# Mutating a minibinder against an EthD family reductase

The target, an EthD family reductase from Actinomycetes: MSVSFFAIYRVPEDKAAFDKSYFEQHVPIVAKWPGIVETRIHKVTQPLGGSPELHVITEIVFASKEDAMAALGSEPGKESAQDLASWGGDKFITLMLAEPVEL

The starting 90-residue minibinder: LREEVRRYLRELARLKREYLRNGRRDRAEYRRRVNRVFDALLEFLQENGYGFLSLKGIVALFDFYEYLVSDDVKDYTEDDLEDIIDAIFN

Co-folded model of the target and the binder:
């Protein structure tokens, strides 16, 4: 069963600074994670309602939950966590593993 | 909560030691047992208000998971397990 890792970020105080660190520094590190099937990153351009207000939605697809958990524990996974903390992105993040629901 | 988490971590470490002691026989069965206990640990944390692990807790916990499913022979001592617990709760 495929599993997606989601990293969802609330709106930071400084979007430009966040985007620079996230896209120029963080994303290249995440790209090194083992077992990635697909990566999808969305910037919220038009909020439509609800709270909290969100800025970035990242999905990384894995072939299994086990692959996702092993990637999180890998050296690039740990480097990603260290990077996020180094510029404060960890203050805005919500993380989860999710399975697709067949409709 | 710490004692329950310690019990889960000890069981996982025990499974690894038995797997290594038995010459890595039945790797698939070992991994099924590890995943069952690890999933139960994650569920326990969620049910008790720790469904959102800190980044430090995530790193420590999933670093241990990677060790469990890898071929690494390093033994996790009680002090190593306490470090994981501290990362989850501190």
């Amino acid at each position: 069963m495929s599993v997606s890792f989601f990293a969802i970020y609330r709106v930071p105080e400084d979007k430009a600074a966040f985007d620079k660190s996230y896209f120029e520094q963080h994303v290249p590190i995440v790209a090194k994670w083992p077992g990635i099937v697909e990566t999808r990153i969305h910037k919220v351009t038009q909020p439509l309602g609800g709270s909290p207000e969100l800025h970035v939605i990242t999905e990384i697809v894995f072939a299994s939950k086990e692959d996702a958990m092993a990637a999180l524990g890998s050296e690039p996974g740990k480097e990603s966590a260290q990077d996020l903390a180094s510029w404060g992105g960890d203050k805005f993040i919500t993380l989860m593993l999710a399975e697709p629901v067949e409709l | 909560l710490r004692e329950e988490v310690r019990r889960y971590l000890r069981e996982l470490a025990r499974l690894k030691r038995e797997y290594l002691r038995n010459g890595r026989r039945d790797r698939a069965e070992y991994r099924r047992r590890v995943n069952r206990v690890f999933d139960a640990l994650l569920e326990f944390l969620q049910e008790n208000g720790y469904g959102f692990l800190s980044l430090k807790g995530i790193v420590a916990l999933f670093d241990f998971y990677e060790y469990l499913v890898s071929d690494d022979v390093k033994d996790y001592t009680e002090d190593d397990l306490e470090d994981i617990i501290d990362a989850i709760f501190n």

The site was mostly helical. From the binder's second helix, Asn35 met target Glu66, Phe38 rested on target Met69, and Asp39 paired with target Lys65. From its third, Phe62, Tyr65 and Glu66 covered the target's Met69, Ala70, Leu72 and Gly73; Val59 and Asp63 met target Lys78; and Leu55 reached target Ala81, Leu84 and Asp90.

All structures and binding effects described here were computed, not measured. Each candidate carried binder mutations and was compared with its parent, the best design up to then.

## Lys35, Ser52 and Trp62

Lysine in place of Asn35, serine in place of Phe52 and tryptophan in place of Phe62 gave a large predicted loss. No reliable pose emerged. Tryptophan may have crowded target Met69 and Leu72, but its effect was not isolated.

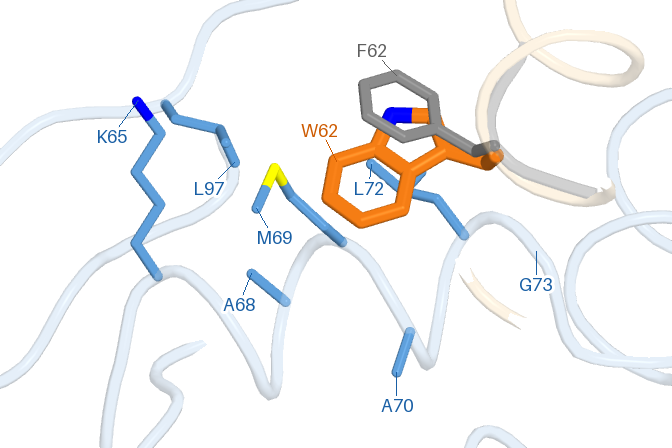
Tryptophan in place of Phe62, overlaid on the parent's pose near target Met69 and Leu72, with the old side chain gray, the new orange and the target blue. In every panel, a dashed line is a polar contact in that particular model; the text follows the consensus of the predictions, so the two can differ.

## Glutamate in place of Asp63

Glutamate in place of Asp63 was computed to be favorable and was kept. The salt bridge to target Lys78 persisted, while binder Tyr65 gained contact with target Glu66, and binder Glu66 with target Ala70. The longer side chain may have let the helix settle more comfortably.

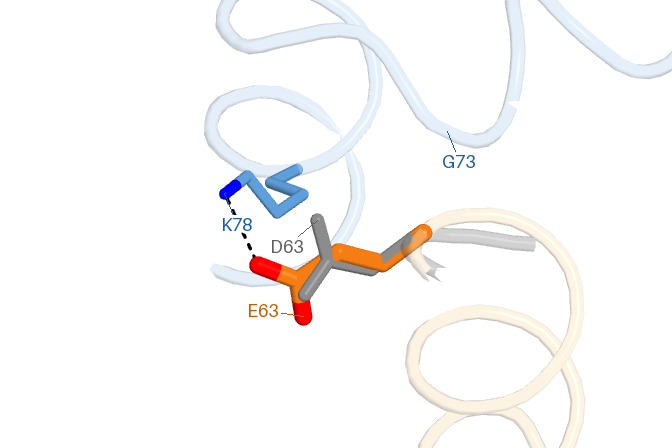
Glutamate in place of Asp63, beside target Gly73 and Lys78.

## Phenylalanine in place of Leu55

With phenylalanine in place of Leu55, predicted binding was weaker. The ring kept target Ala81 and Leu84 and added Phe5, Trp33, Ser80 and Leu95, but the binder shifted, pulling its Asn35 and Tyr65 off target Glu66. Extra packing at one end apparently cost more at the other.

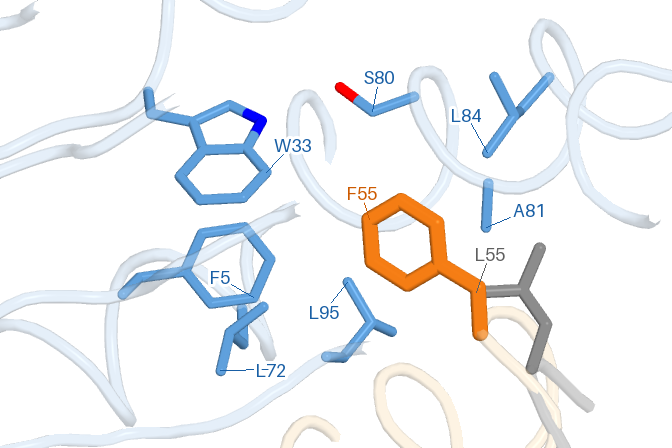
Phenylalanine in place of Leu55, among target Phe5, Trp33, Ala81 and Leu84.

## Tyrosine in place of Phe38

Tyrosine in place of Phe38 ranked far lower. Both rings lay against target Met69, so the contacts left this unexplained; burying a hydroxyl without a partner is one possible cost.

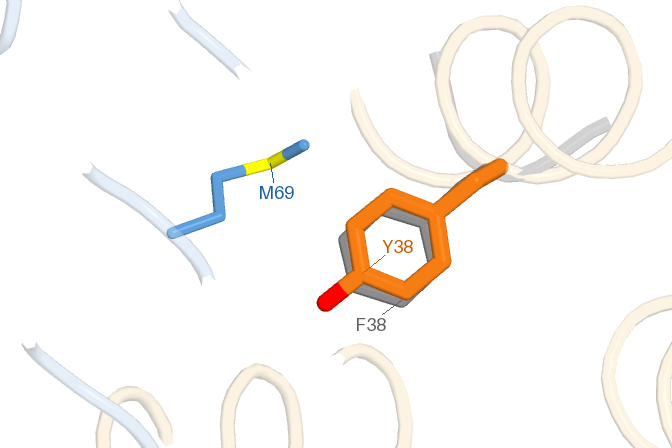
Tyrosine in place of Phe38, beside target Met69.

## Tyr38, Trp58 and Trp62

Tyrosine in place of Phe38, with tryptophan in place of both Ile58 and Phe62, was predicted to be very harmful. The binder could not be placed with confidence. Its Ile58 had only grazed target Leu95, and the tyrosine was already costly alone, so the tryptophans' share remained unclear.

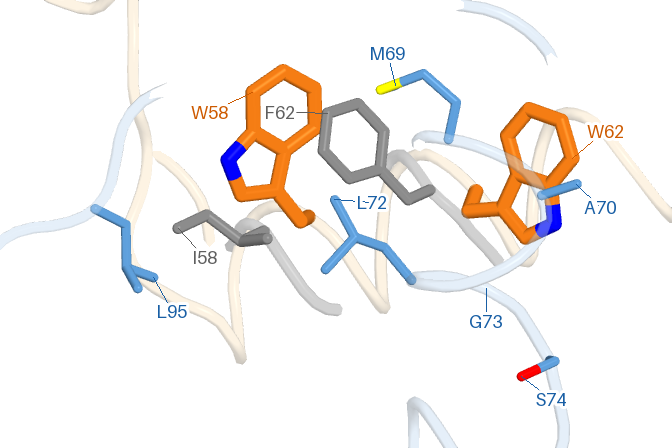
Tryptophans in place of Ile58 and Phe62, with target Met69, Leu72 and Leu95.

## His35, Gln59 and Met65

Histidine in place of Asn35, glutamine in place of Val59 and methionine in place of Tyr65 made predicted binding much weaker. The glutamine hydrogen-bonded to the backbone of target Leu72, but the histidine lost target Glu66 and the methionine retained only target Met69. The binder moved, and its Asp39 no longer paired with target Lys65.

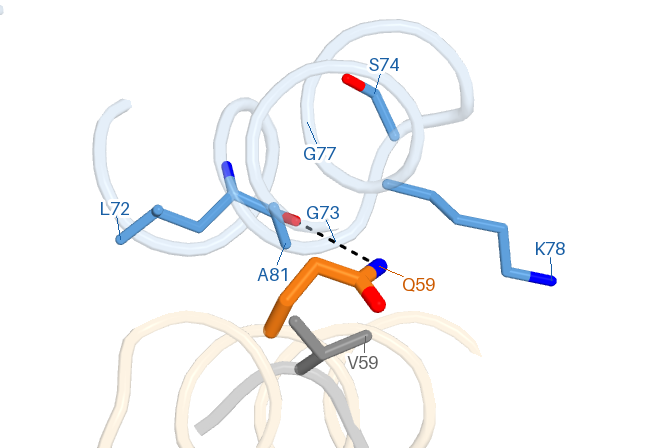
Glutamine in place of Val59, near target Leu72, Gly77 and Lys78.

## Glu39, Trp59 and Val62

A candidate with glutamate in place of Asp39, tryptophan in place of Val59 and valine in place of Phe62 ranked lower. The tryptophan packed broadly and hydrogen-bonded to the target backbone at Leu72 and Gly77. However, binder positions 38 and 62 both left target Met69, and the second helix lost its polar links to target Lys65 and Glu66.

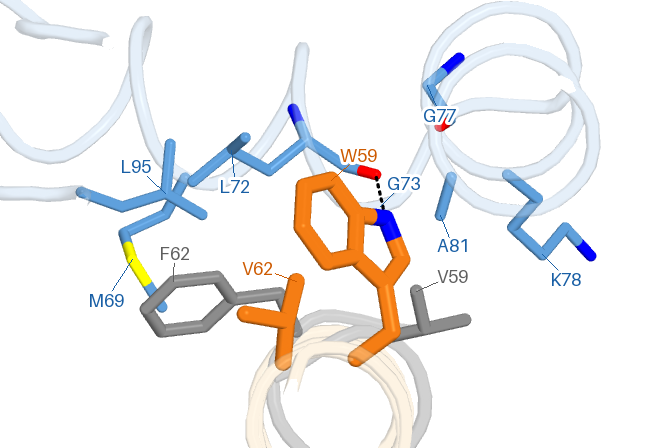
Tryptophan in place of Val59 and valine in place of Phe62, with target Met69, Leu72 and Gly77.

## Alanine in place of Tyr65

Alanine in place of Tyr65 brought a large predicted loss. The ring had spanned target Glu66, Met69 and Ala70, whereas the methyl group scarcely reached Met69. Binder Asn35 also let go of target Glu66, suggesting that the ring steadied neighboring contacts.

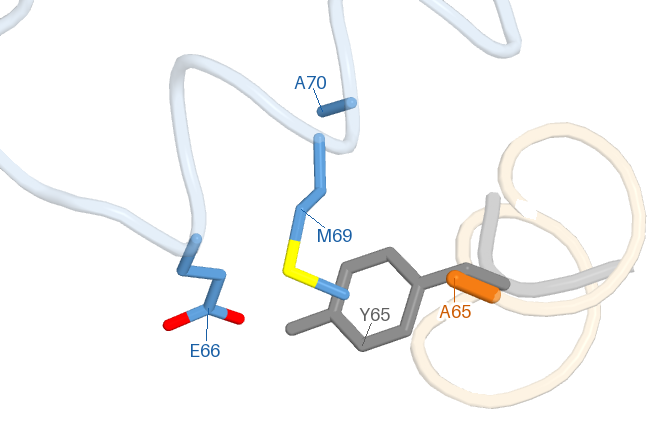
Alanine in place of Tyr65, opposite target Glu66, Met69 and Ala70.

## Glutamate in place of Phe38

Glutamate in place of Phe38 was computed to be highly unfavorable. Contact with target Met69 nearly vanished and, despite new contacts along the third helix, binder Asn35 and Tyr65 lost target Glu66. A carboxylate was presumably a poor partner for the nonpolar methionine.

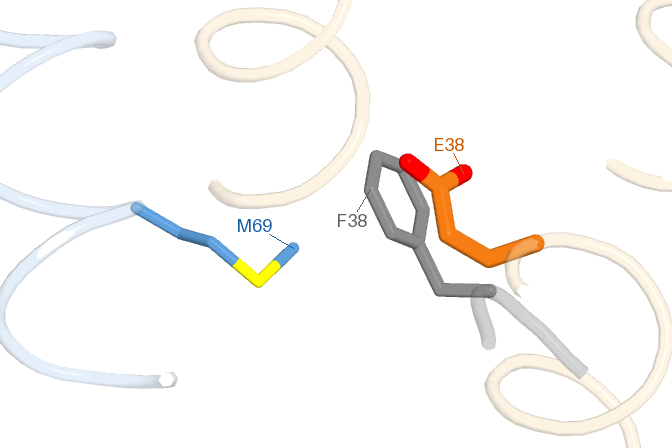
Glutamate in place of Phe38, near target Met69.

## Tyr38, Glu62 and His65

Tyrosine in place of Phe38, glutamate in place of Phe62 and histidine in place of Tyr65 together ranked far lower. No trustworthy complex was obtained. All three side chains around target Met69 had become more polar, which probably spoiled its hydrophobic cover.

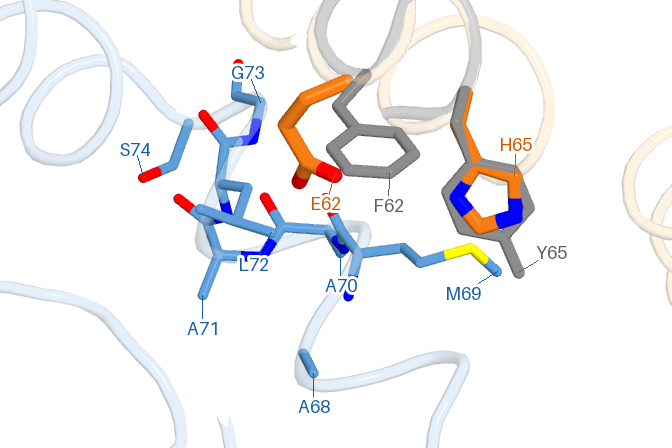
Glutamate in place of Phe62 and histidine in place of Tyr65, overlaid on the parent's pose near target Met69, Ala70 and Leu72.

## Tyr38, Glu39 and Val62

Predicted binding with tyrosine in place of Phe38, glutamate in place of Asp39 and valine in place of Phe62 was much weaker. The original residues had engaged target Lys65, Met69 and Leu72; the new pose was too uncertain to read. The tyrosine alone might have accounted for the loss.

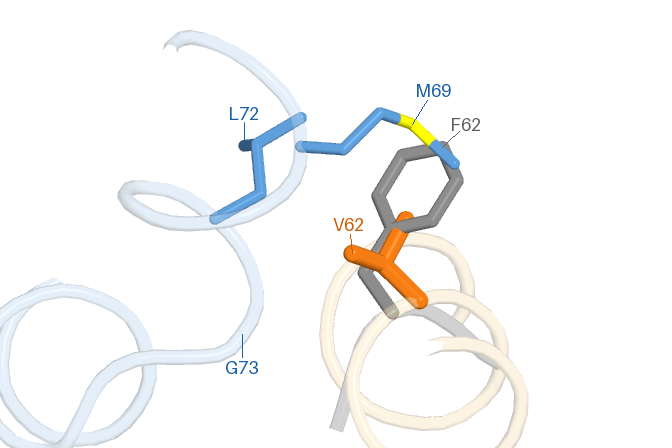
Valine in place of Phe62, with target Met69, Leu72 and Gly73.

## Phe35, Asn39 and Arg65

Phenylalanine in place of Asn35, asparagine in place of Asp39 and arginine in place of Tyr65 were predicted to be very harmful together. The arginine formed a salt bridge with target Glu66, but the hydrogen bond to that residue and the bridge to target Lys65 disappeared. In the shifted pose, binder Phe38 also left target Met69.

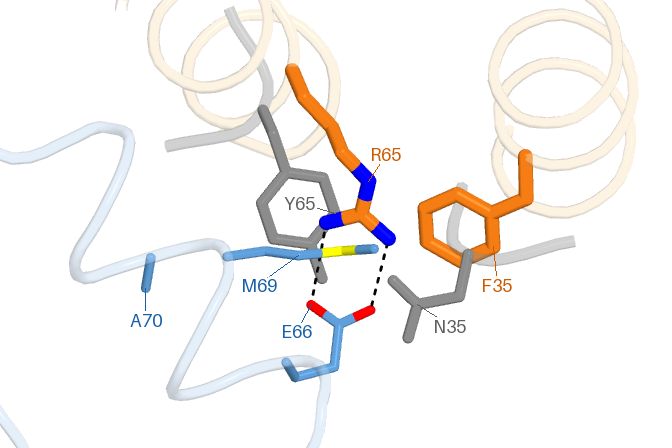
Arginine in place of Tyr65 and phenylalanine in place of Asn35, around target Glu66 and Met69.

## Phenylalanine in place of Tyr65

Phenylalanine in place of Tyr65 was predicted to be harmless, ranking about level, and the parent kept its tyrosine. The ring still covered target Glu66, Met69 and Ala70, and binder Arg31 gained a salt bridge to target Glu66. The hydroxyl appeared dispensable.

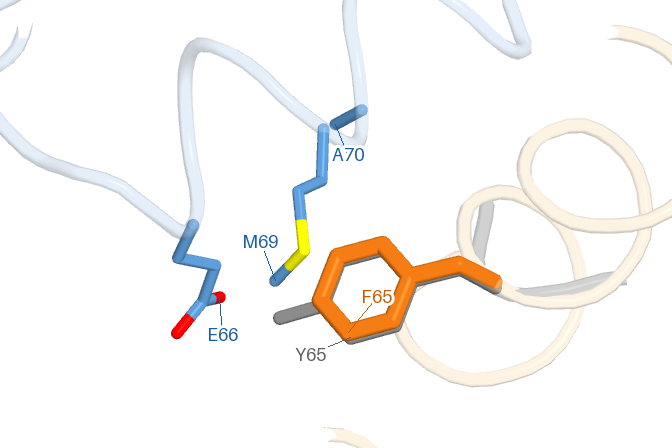
Phenylalanine in place of Tyr65, beside target Glu66, Met69 and Ala70.

## His52, Leu62 and Ala66

Histidine in place of Phe52, leucine in place of Phe62 and alanine in place of binder Glu66 gave a predicted gain, and all were carried forward. The leucine held target Met69 and Leu72, the alanine kept target Gly73 but lost Ala70, and loop position 52 had no stable contact before or after. These contacts did not explain the gain.

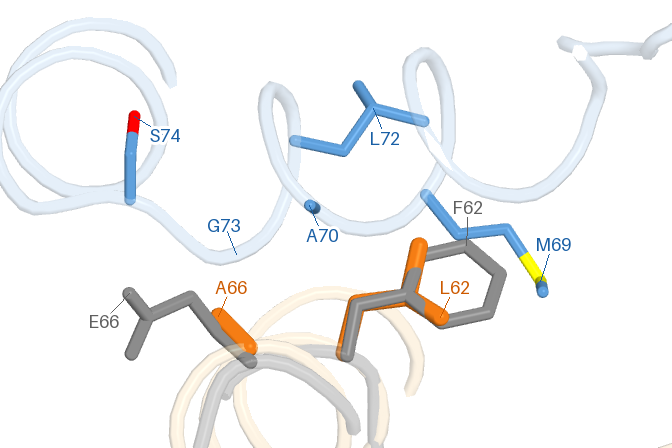
Leucine in place of Phe62 and alanine in place of binder Glu66, with target Met69, Leu72 and Gly73.

## Asparagine in place of Glu63

Asparagine in place of Glu63 ranked far lower than the new parent. It traded the packing and salt bridge with target Lys78 for a hydrogen bond to the backbone of target Gly73, apparently a poor exchange in this setting.

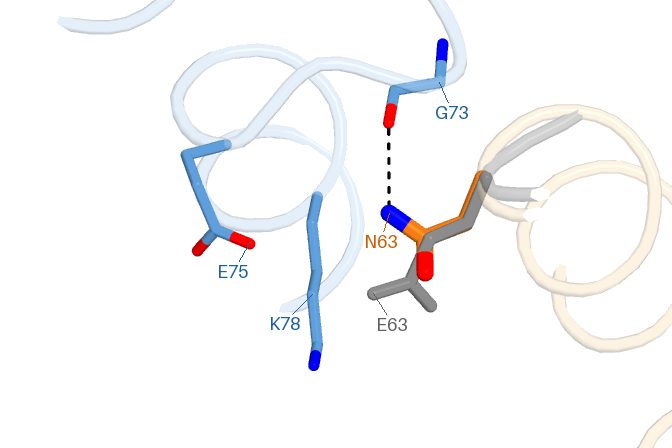
Asparagine in place of Glu63, near target Gly73 and Lys78.

## Ile38, Ile59 and Arg63

Isoleucine in place of both Phe38 and Val59, with arginine in place of Glu63, produced a large predicted loss. The binder found no dependable position. Repulsion from target Lys78 and removal of a ring from target Met69 were both plausible causes.

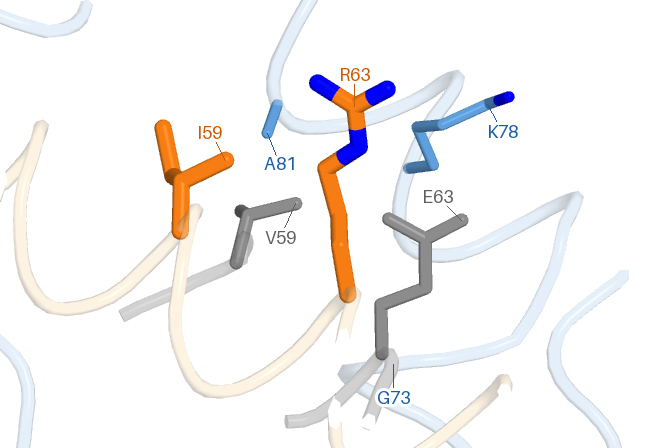
Arginine in place of Glu63 and isoleucine in place of Val59, with target Lys78 and Ala81.

## Glu55, Gln63 and Arg65

The combination of glutamate in place of Leu55, glutamine in place of Glu63 and arginine in place of Tyr65 was computed to be strongly unfavorable. The arginine again paired with target Glu66, but the salt bridges to target Lys65 and Lys78 were lost. The glutamate sat against nonpolar target Ala81 and Leu95, probably an uncomfortable place for a charge.

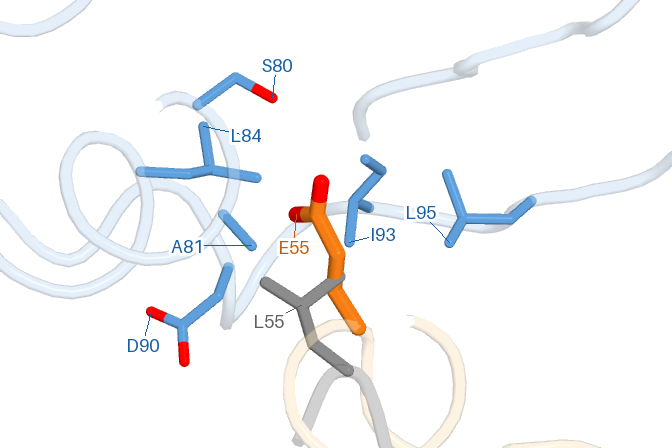
Glutamate in place of Leu55, among target Ala81, Leu84 and Leu95.

## Phe62, Gly63 and Glu72

With phenylalanine in place of Leu62, glycine in place of Glu63 and glutamate in place of Asp72, predicted binding was stronger, and all three were kept. The restored ring touched target Met69 and Leu72, as leucine had, and binder loop position 72 still made no lasting contact. Glycine gave up the salt bridge to target Lys78, so that pairing seemed dispensable here. The contacts did not reveal which mutation helped.

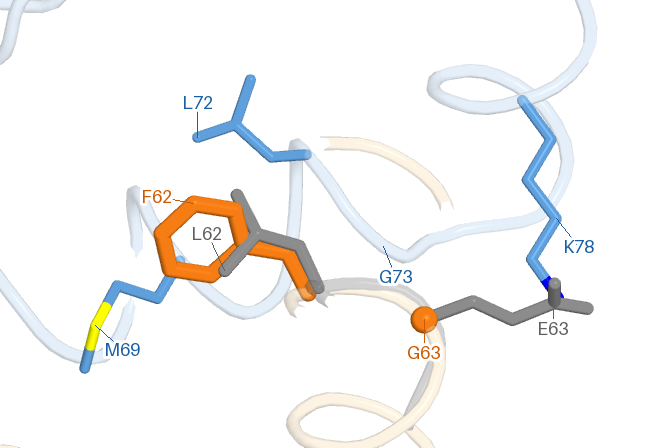
Phenylalanine in place of Leu62 and glycine in place of Glu63, with target Met69, Leu72 and Lys78.

## The resulting design and the target's preferences

That candidate was the best overall, ranking far higher than the start with a confidently predicted interface. It differed from the start by His52, Gly63, Ala66 and Glu72.

Its sequence: LREEVRRYLRELARLKREYLRNGRRDRAEYRRRVNRVFDALLEFLQENGYGHLSLKGIVALFGFYAYLVSDEVKDYTEDDLEDIIDAIFN

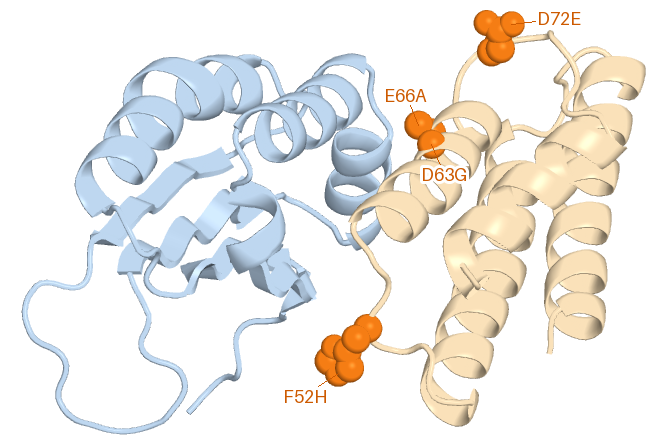
The final complex, with the target pale blue, the binder pale orange and side chains differing from the start as orange spheres.

The predictions favored, above all, a hydrophobic cover for target Met69 from binder positions 38, 62 and 65. Position 38 preferred phenylalanine to tyrosine or glutamate, and 65 accepted tyrosine or phenylalanine but not alanine. Phenylalanine or leucine served at 62; tryptophan, valine and glutamate appeared there only in lower-ranking combinations.

Around this core, the favored binders kept Leu55 on target Ala81 and Leu84, Val59 on target Lys78, Asn35 on target Glu66 and Asp39 paired with target Lys65, although the last three were never mutated alone. A small alanine sufficed opposite target Gly73. At binder position 63, glutamate outranked aspartate and asparagine, yet glycine was accommodated alongside other mutations. The predictions argued against adding polarity at 38 or bulk at 55, and against new contacts gained at the expense of those around target Lys65, Glu66 and Met69.